# Fitting a minibinder to D-alanine–poly(phosphoribitol) ligase subunit 2

This site posed a problem of mixed chemistry: exposed hydrophobic side chains lay among acidic and basic residues, beside a glycine-rich loop offering mainly backbone. The target was bacterial D-alanine–poly(phosphoribitol) ligase subunit 2, and the binder was a 92-residue protein that faced it with its second and third helices.

Target sequence: MSDELKDIVLKYVIDEYLEDDSEPITYDTPLISGGIVDSFSMVSLKRFLENKYKISIPDDQATPEAFDSVDKIAVLVKKFTKA

Starting binder: SEEERLIRRARFAREAIVEILAKEREKAPEELKDLYRLLMTKTKAIYEWLIEKGLLTEALLERQVEGDIKFLEKNVSPEVAEEYRRLVERYR

In silico complex, binder last:
Amino acid sequence: MSDELKDIVLKYVIDEYLEDDSEPITYDTPLISGGIVDSFSMVSLKRFLENKYKISIPDDQATPEAFDSVDKIAVLVKKFTKA
Amino acid sequence: SEEERLIRRARFAREAIVEILAKEREKAPEELKDLYRLLMTKTKAIYEWLIEKGLLTEALLERQVEGDIKFLEKNVSPEVAEEYRRLVERYR
Repeated sequence: MSDELKDIVLKYVIDEYLEDDSEPITYDTPLISGGIVDSFSMVSLKRFLENKYKISIPDDQATPEAFDSVDKIAVLVKKFTKA
Repeated sequence: SEEERLIRRARFAREAIVEILAKEREKAPEELKDLYRLLMTKTKAIYEWLIEKGLLTEALLERQVEGDIKFLEKNVSPEVAEEYRRLVERYR
């Protein structure tokens, strides 16, 4: 249970995929269905999280729905990290 | 109907990008083949998810296609990116 995880993910999305003058996003902003994160960004984000937290997210669980918000990504990452 | 047209365009875009990535994967150095495989899988999944969940709009489809074009331009070549753009623009 770490707000740090959500903040890390949020910062990564802002830094990598948003322009400097973009509207702020929040933990529940639709990322893929909102047009912020595309398939290539999703792969980069998955790899970033796997490397940072030393986990492996199975491809069949790294779905667009599971990646469609910072909140959902945090849930997915926590499944595979030791709590 | 407009929804049916969007779905057909999305399916075409999905097939075109996956086919292009597959061709690039076959040419790629061994170190990059797994990256291309993951990109093919995730690109296909996003288009399928948007279709299945009824999430498609004209704007969202255009953003997904533009993301595909930007990736190809940066990471493959401008020539391959333009090939994809022409394919998608030609299909209505």

All structures and outcomes here were computed, and none was checked by experiment. Each variant was made from, and compared with, the best design so far, called the template. Mutations always refer to the binder.

## 1. F71Y

Binder Phe71, in helix 3, rested against target Phe40. The variant scored level with the template and was not kept. Tyrosine preserved the ring contact, and its hydroxyl brought no evident benefit.

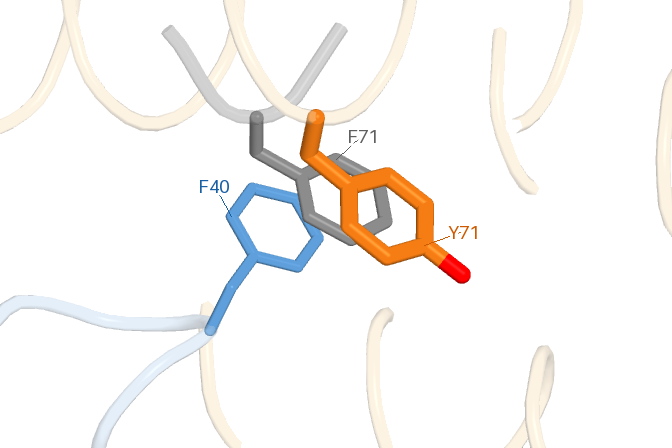
F71Y beside target Phe40, with the old side chain gray, the new one orange and the target blue. Only one of the repeated predictions is pictured each time, with dashes for its possible hydrogen bonds; the text goes by what most predictions agree on, which may be fewer bonds.

## 2. L60H

Leu60, also in helix 3, leaned on target Ser33. The score hardly moved, so leucine stayed. Histidine kept the contact and hydrogen-bonded to that serine's backbone, suggesting that this spot could accept a polar ring.

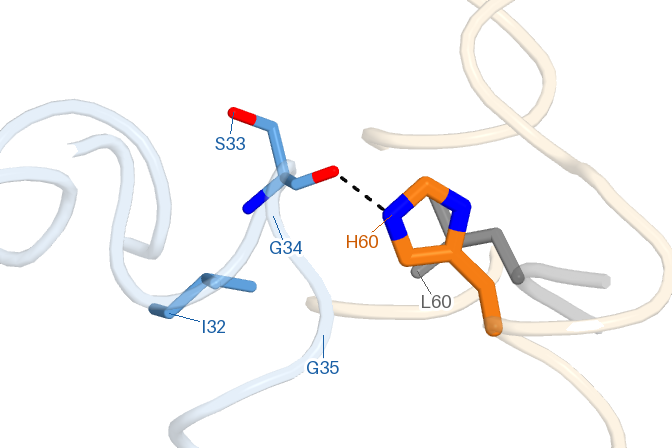
L60H near target Ser33, Gly34 and Gly35.

## 3. W49R/D68F/F71W

Trp49, in helix 2, covered target Ile32, Ser33, Pro64, Glu65 and Asp68. The binder's own Asp68 grazed target Ser39 and Phe40, and Phe71 met the latter. This variant was far inferior by the score. No reliable complex emerged; losing tryptophan's broad surface was a plausible cause, though the mutations could not be separated.

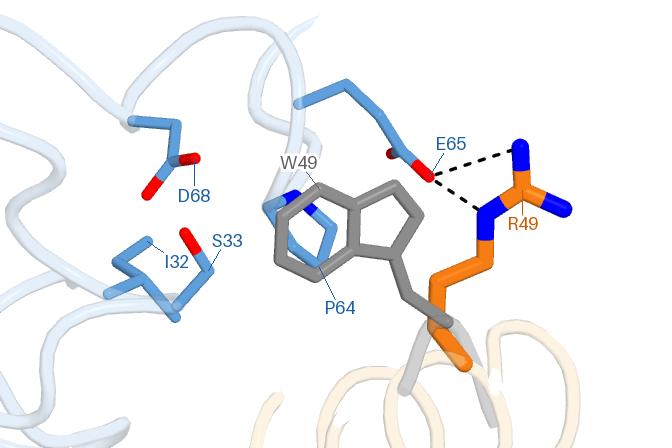
W49R among target Ile32, Ser33, Pro64, Glu65 and Asp68.

## 4. D34E

Binder Asp34, in helix 2, had no consistent partner on the target. The variant tied with the template and was set aside. The longer acid found no lasting contact either.

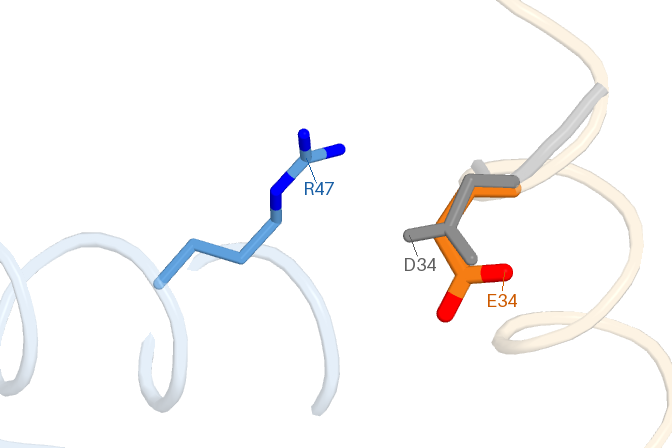
D34E near target Arg47.

## 5. L38E/T43S/Q64N

In helix 2, Leu38 touched target Val43 and Thr43 hydrogen-bonded to target Ser39; Gln64 in helix 3 only skimmed the region around target Asp38. The variant scored above the template and replaced it.

Glu38 still met target Val43 and added salt bridges to target Lys46 and Arg47, despite sitting near the like-charged Asp59. Ser43 lost the hydrogen bond, and Asn64 remained peripheral. Charge pairing was the likeliest benefit, but no variant isolated it.

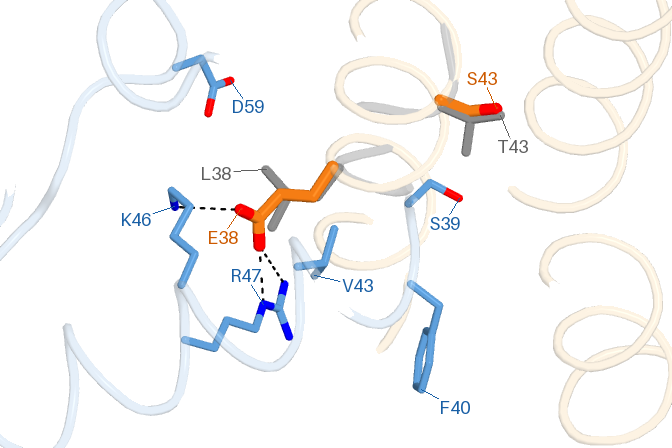
L38E and T43S with target Ser39, Val43, Lys46, Arg47 and Asp59.

## 6. L39H/W49D/G67Y

Binder Leu39 lay against target Phe40 and Val43, Trp49 spanned the patch around target Pro64, and Gly67 brushed target Asp38. The result fell far below the template. The model could not place this binder with confidence. An acid beside target Glu65 and Asp68 may have been repelled, although either other mutation could also have contributed.

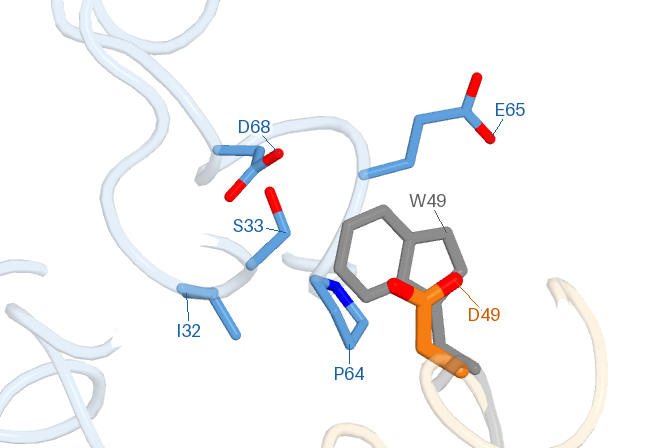
W49D, overlaid on the template's pose, near target Pro64, Glu65 and Asp68.

## 7. K42E

Lys42, in helix 2, touched target Met42, Val43 and Ala62 and paired with target Asp59. Reversing its charge left the score essentially unchanged, and lysine stayed. Glutamate lost the salt bridge but still lay on the methionine and valine, implying that nonpolar contact mattered more here than charge.

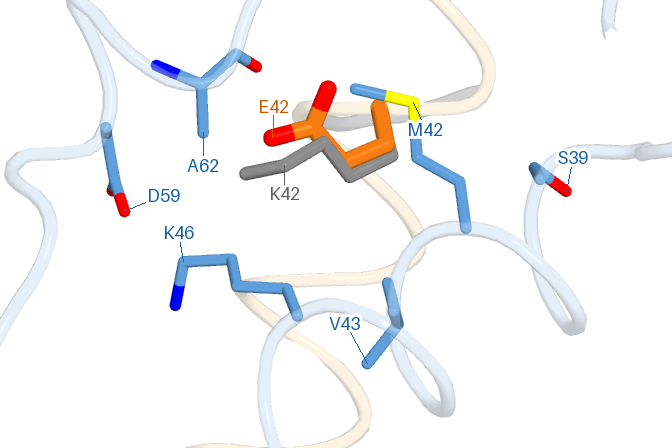
K42E beside target Met42, Val43 and Asp59.

## 8. E38Y/R63S/F71R

Binder Glu38 paired with target Lys46 and Arg47, and Phe71 met target Phe40. Arg63, in helix 3, hydrogen-bonded to the backbone of target Gly35 and Ile36 and paired with target Asp38. By the score, the variant was greatly inferior. Its placement was uncertain, perhaps because salt bridges and aromatic packing were removed together.

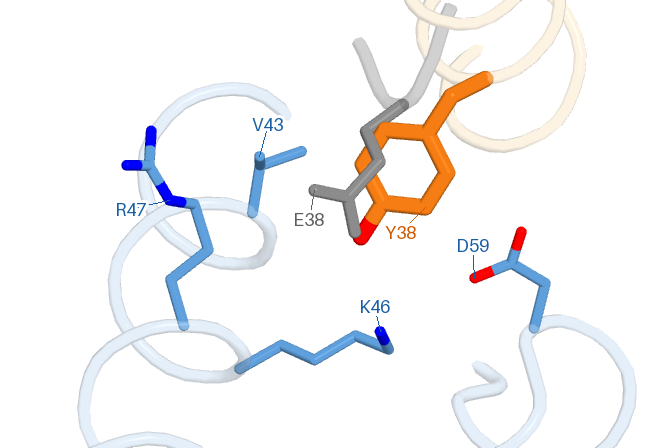
E38Y near target Val43, Lys46, Arg47 and Asp59.

## 9. W49N

Binder Trp49 stretched from target Ile32 and Ser33 across to Pro64, Glu65 and Asp68. This single mutation scored far below the template. Asparagine touched target Pro64 and hydrogen-bonded to Glu65 but reached none of the rest. A polar contact apparently could not replace the indole's coverage.

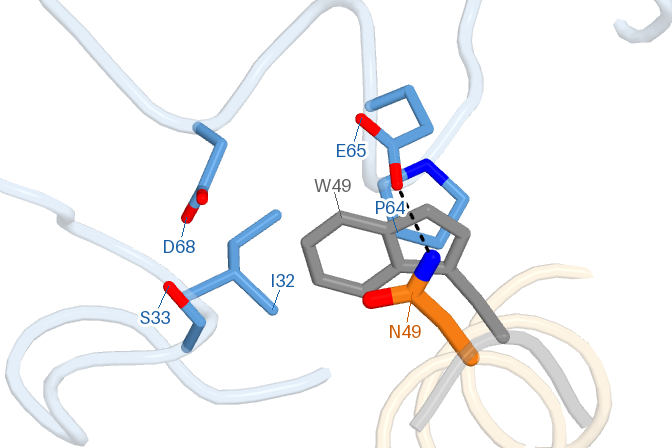
W49N with target Ile32, Ser33, Pro64, Glu65 and Asp68.

## 10. D68Y

In this template, binder Asp68 hydrogen-bonded to target Ser39. The tyrosine variant was inferior by the score. It kept a hydrogen bond and added packing against that serine, but binder Arg63 and Ile46 lost their salt bridge and packing, respectively, with target Asp38. The bulky ring may have unsettled its neighbors.

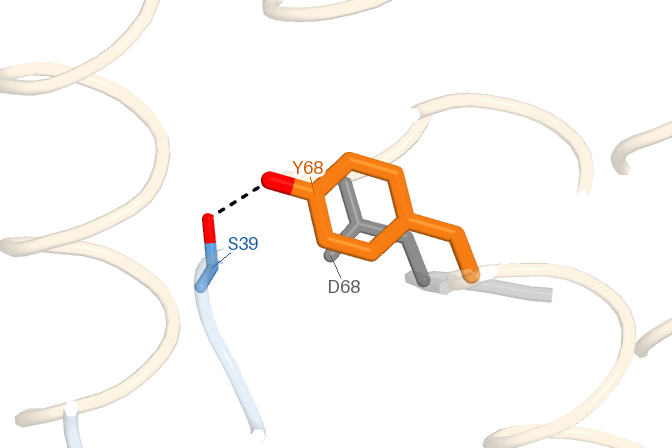
D68Y beside target Ser39.

## 11. K42I/L60S/R63V

Binder Lys42 lay across target Met42 and Val43, Leu60 met target Ser33, and Arg63 held the loop from target Gly35 to Asp38. The combination scored well below the template, a large drop. No dependable pose resulted. Valine could not reproduce arginine's polar bonds, a possible explanation, but the individual effects were unresolved.

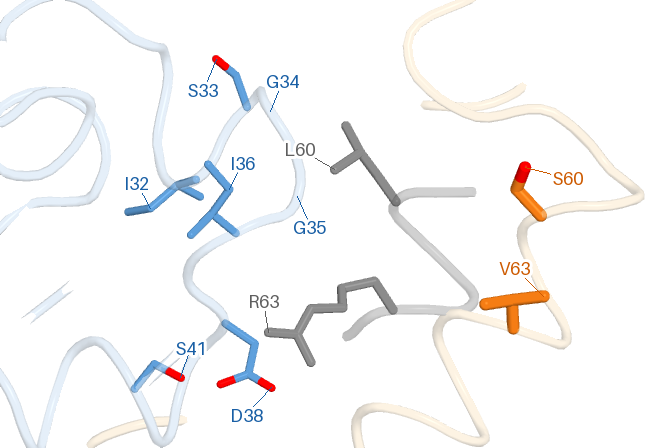
R63V and L60S, overlaid on the template's pose, along target Ser33, Gly35, Ile36 and Asp38.

## 12. L60E

Binder Leu60 sat against target Ser33. With glutamate there, the design scored below the template. The acid exchanged that packing for a backbone hydrogen bond to target Gly35, and binder Arg63 lost its salt bridge to target Asp38. Since histidine had been tolerated, negative charge or lost packing seemed a likelier cause than polarity itself.

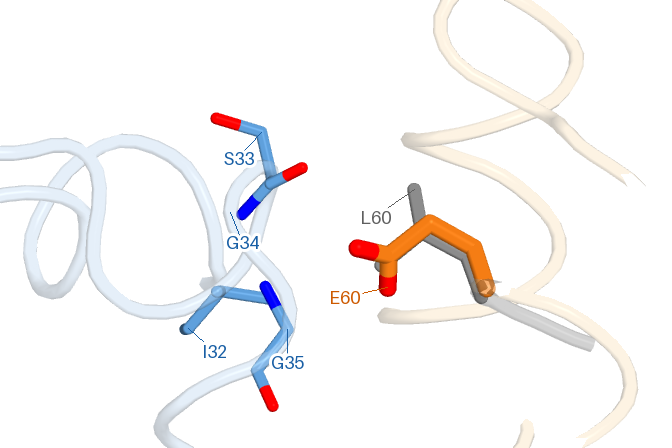
L60E near target Ser33, Gly34 and Gly35.

## 13. W49L

Binder Trp49 linked the target's Ile32–Ser33 loop with the helix bearing Pro64. Leucine proved inferior by the score, though less severely than asparagine. It reached only target Pro64 and Glu65, and binder Arg63 lost its backbone hydrogen bonds to the target. Hydrophobicity probably helped, but breadth seemed necessary too.

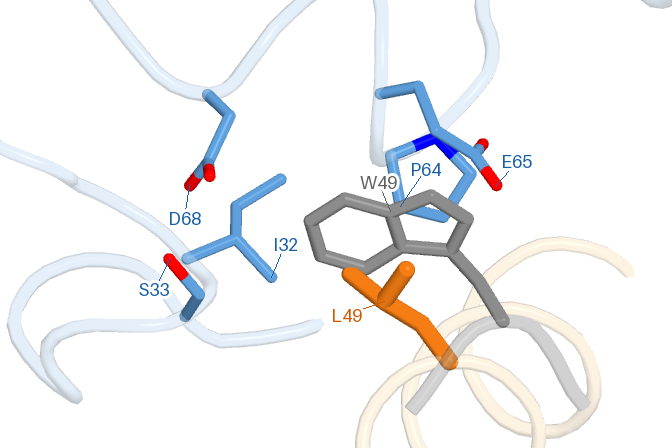
W49L among target Ile32, Ser33, Pro64, Glu65 and Asp68.

## 14. N75F

Asn75, toward the end of helix 3, made no lasting contact with the target. The variant was superior by the score and became the template. Phe75 packed against target Phe40, as binder Lys74 now did too. Fuller burial of that exposed ring probably explained the gain.

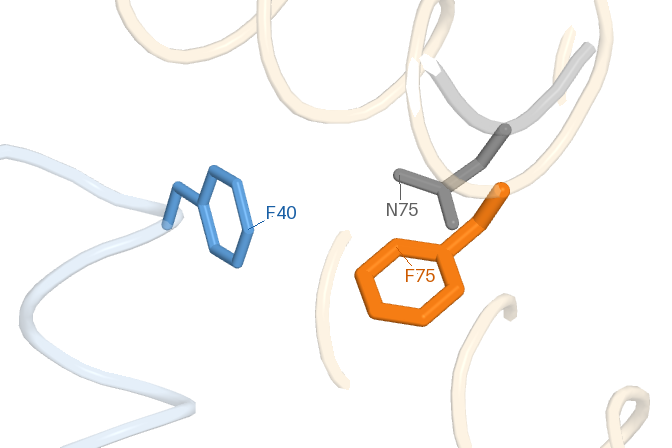
N75F beside target Phe40.

## 15. K42F/A45I/G67K

Binder Lys42 touched target Met42, Val43, Lys46 and Ala62 and paired with Asp59. Ala45 met target Pro64, while Gly67 lay just off target Asp38, Ser39 and Phe40. The variant landed far below the template.

Phe42 and Ile45 retained the packing partners, and Lys67 reached target Ile36 and Asp38. Some binder contacts disappeared, including Leu60's with target Ser33, but these did not clearly explain so large a fall. Crowding was possible, as all three side chains grew bulkier.

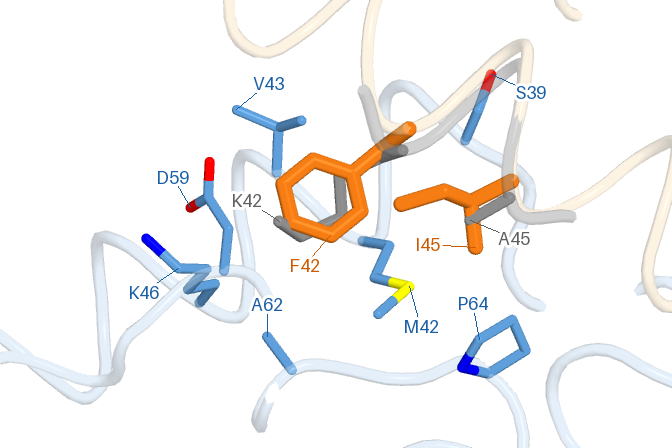
K42F and A45I with target Met42, Val43, Ala62 and Pro64.

## 16. A45F/I46N/G67T

Binder Ala45 touched target Pro64, Ile46 nestled among target Ile32, Asp38, Ser39, Met42 and Pro64, and Gly67 was barely engaged. This variant was markedly inferior by the score, another large loss.

Phe45 made only glancing contact. Asn46 and Thr67 hydrogen-bonded to target Ser39 and Asp38, respectively, but position 46 no longer reached target Ile32 or Met42. Lost hydrophobic packing may have outweighed those bonds, though no mutation was tested alone.

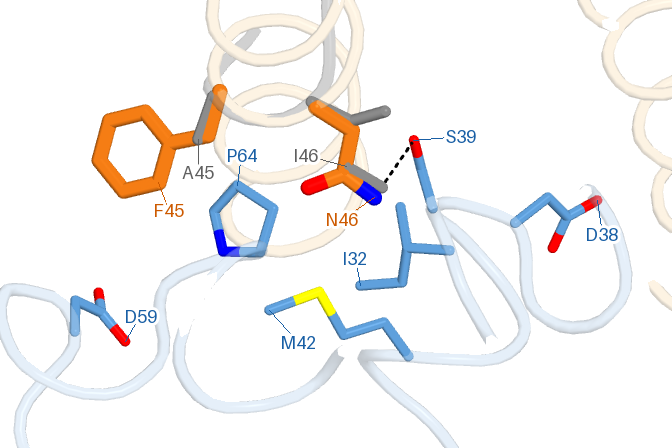
I46N and A45F near target Ile32, Ser39, Met42 and Pro64.

## 17. K74E

Binder Lys74 flanked target Phe40. The two designs scored about alike, so lysine was retained. Glutamate scarcely reached the ring, suggesting that this edge contact contributed little.

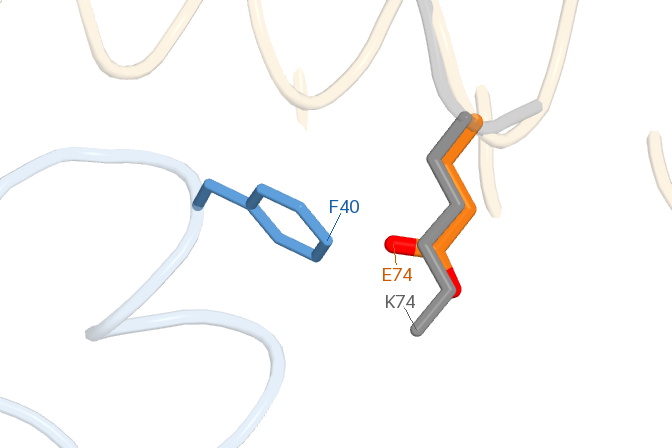
K74E near target Phe40.

## 18. K42I

Binder Lys42 combined packing around target Met42 and Val43 with a salt bridge to Asp59. Isoleucine scored above the template and was carried forward.

It gave up the salt bridge but kept the methionine and valine contacts, while binder Leu39 regained target Val43 and Asn64 hydrogen-bonded to the backbone of target Ser39. A compact hydrophobe probably suited this surface better. The result also pointed to L60S, R63V or both as the trouble in variant 11.

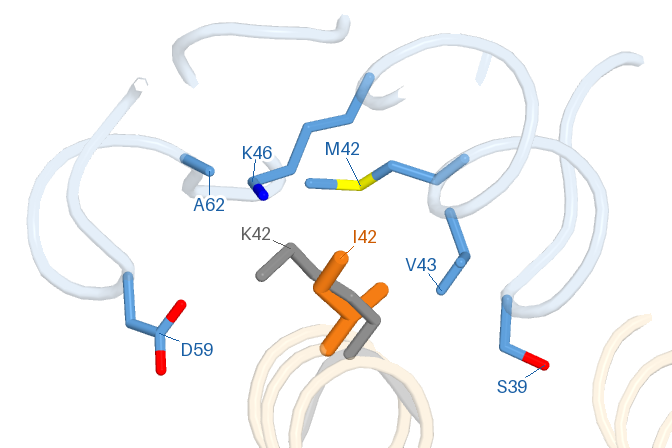
K42I with target Met42, Val43 and Asp59.

## The final design

The best design carried L38E/K42I/T43S/Q64N/N75F. It scored far above the starting binder, and its interface was predicted with confidence.

Final binder: SEEERLIRRARFAREAIVEILAKEREKAPEELKDLYRELMTISKAIYEWLIEKGLLTEALLERNVEGDIKFLEKFVSPEVAEEYRRLVERYR

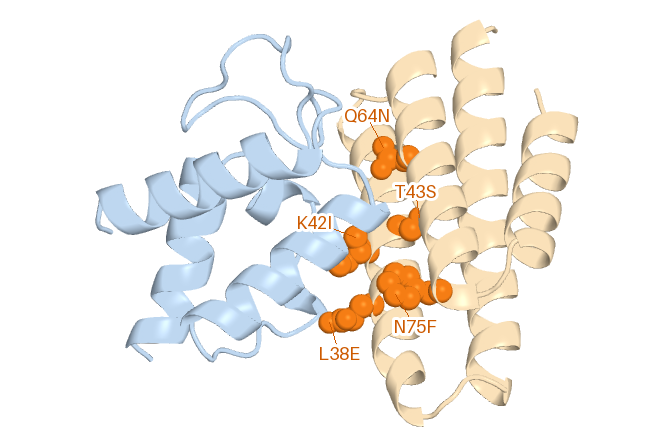
The final complex, with the target pale blue, the binder pale orange and the side chains that differ from the start as orange spheres.

## What this target wants

The predictions favored broad nonpolar coverage. Binder position 49 needed tryptophan's reach between target Ile32 and Pro64, and position 42 did best with isoleucine against target Met42 and Val43. Aromatic rings at binder positions 71 and 75 suited target Phe40. Binder Leu39, Ala45 and Ile46 completed the packing, though they were never varied singly.

Around that core, the favored designs placed binder Glu38 by target Lys46 and Arg47, Arg63 on the loop ending at target Asp38, and Asp68 by target Ser39. Support for the first two came from contacts and combined mutations. Binder position 60 accepted leucine or histidine, and positions 34 and 74 tolerated glutamate.

The predictions disfavored smaller residues at binder position 49, glutamate at 60 and tyrosine at 68. Enlarging positions 45 and 67 fared poorly too, although only in combinations. New hydrogen bonds generally did not compensate for lost packing.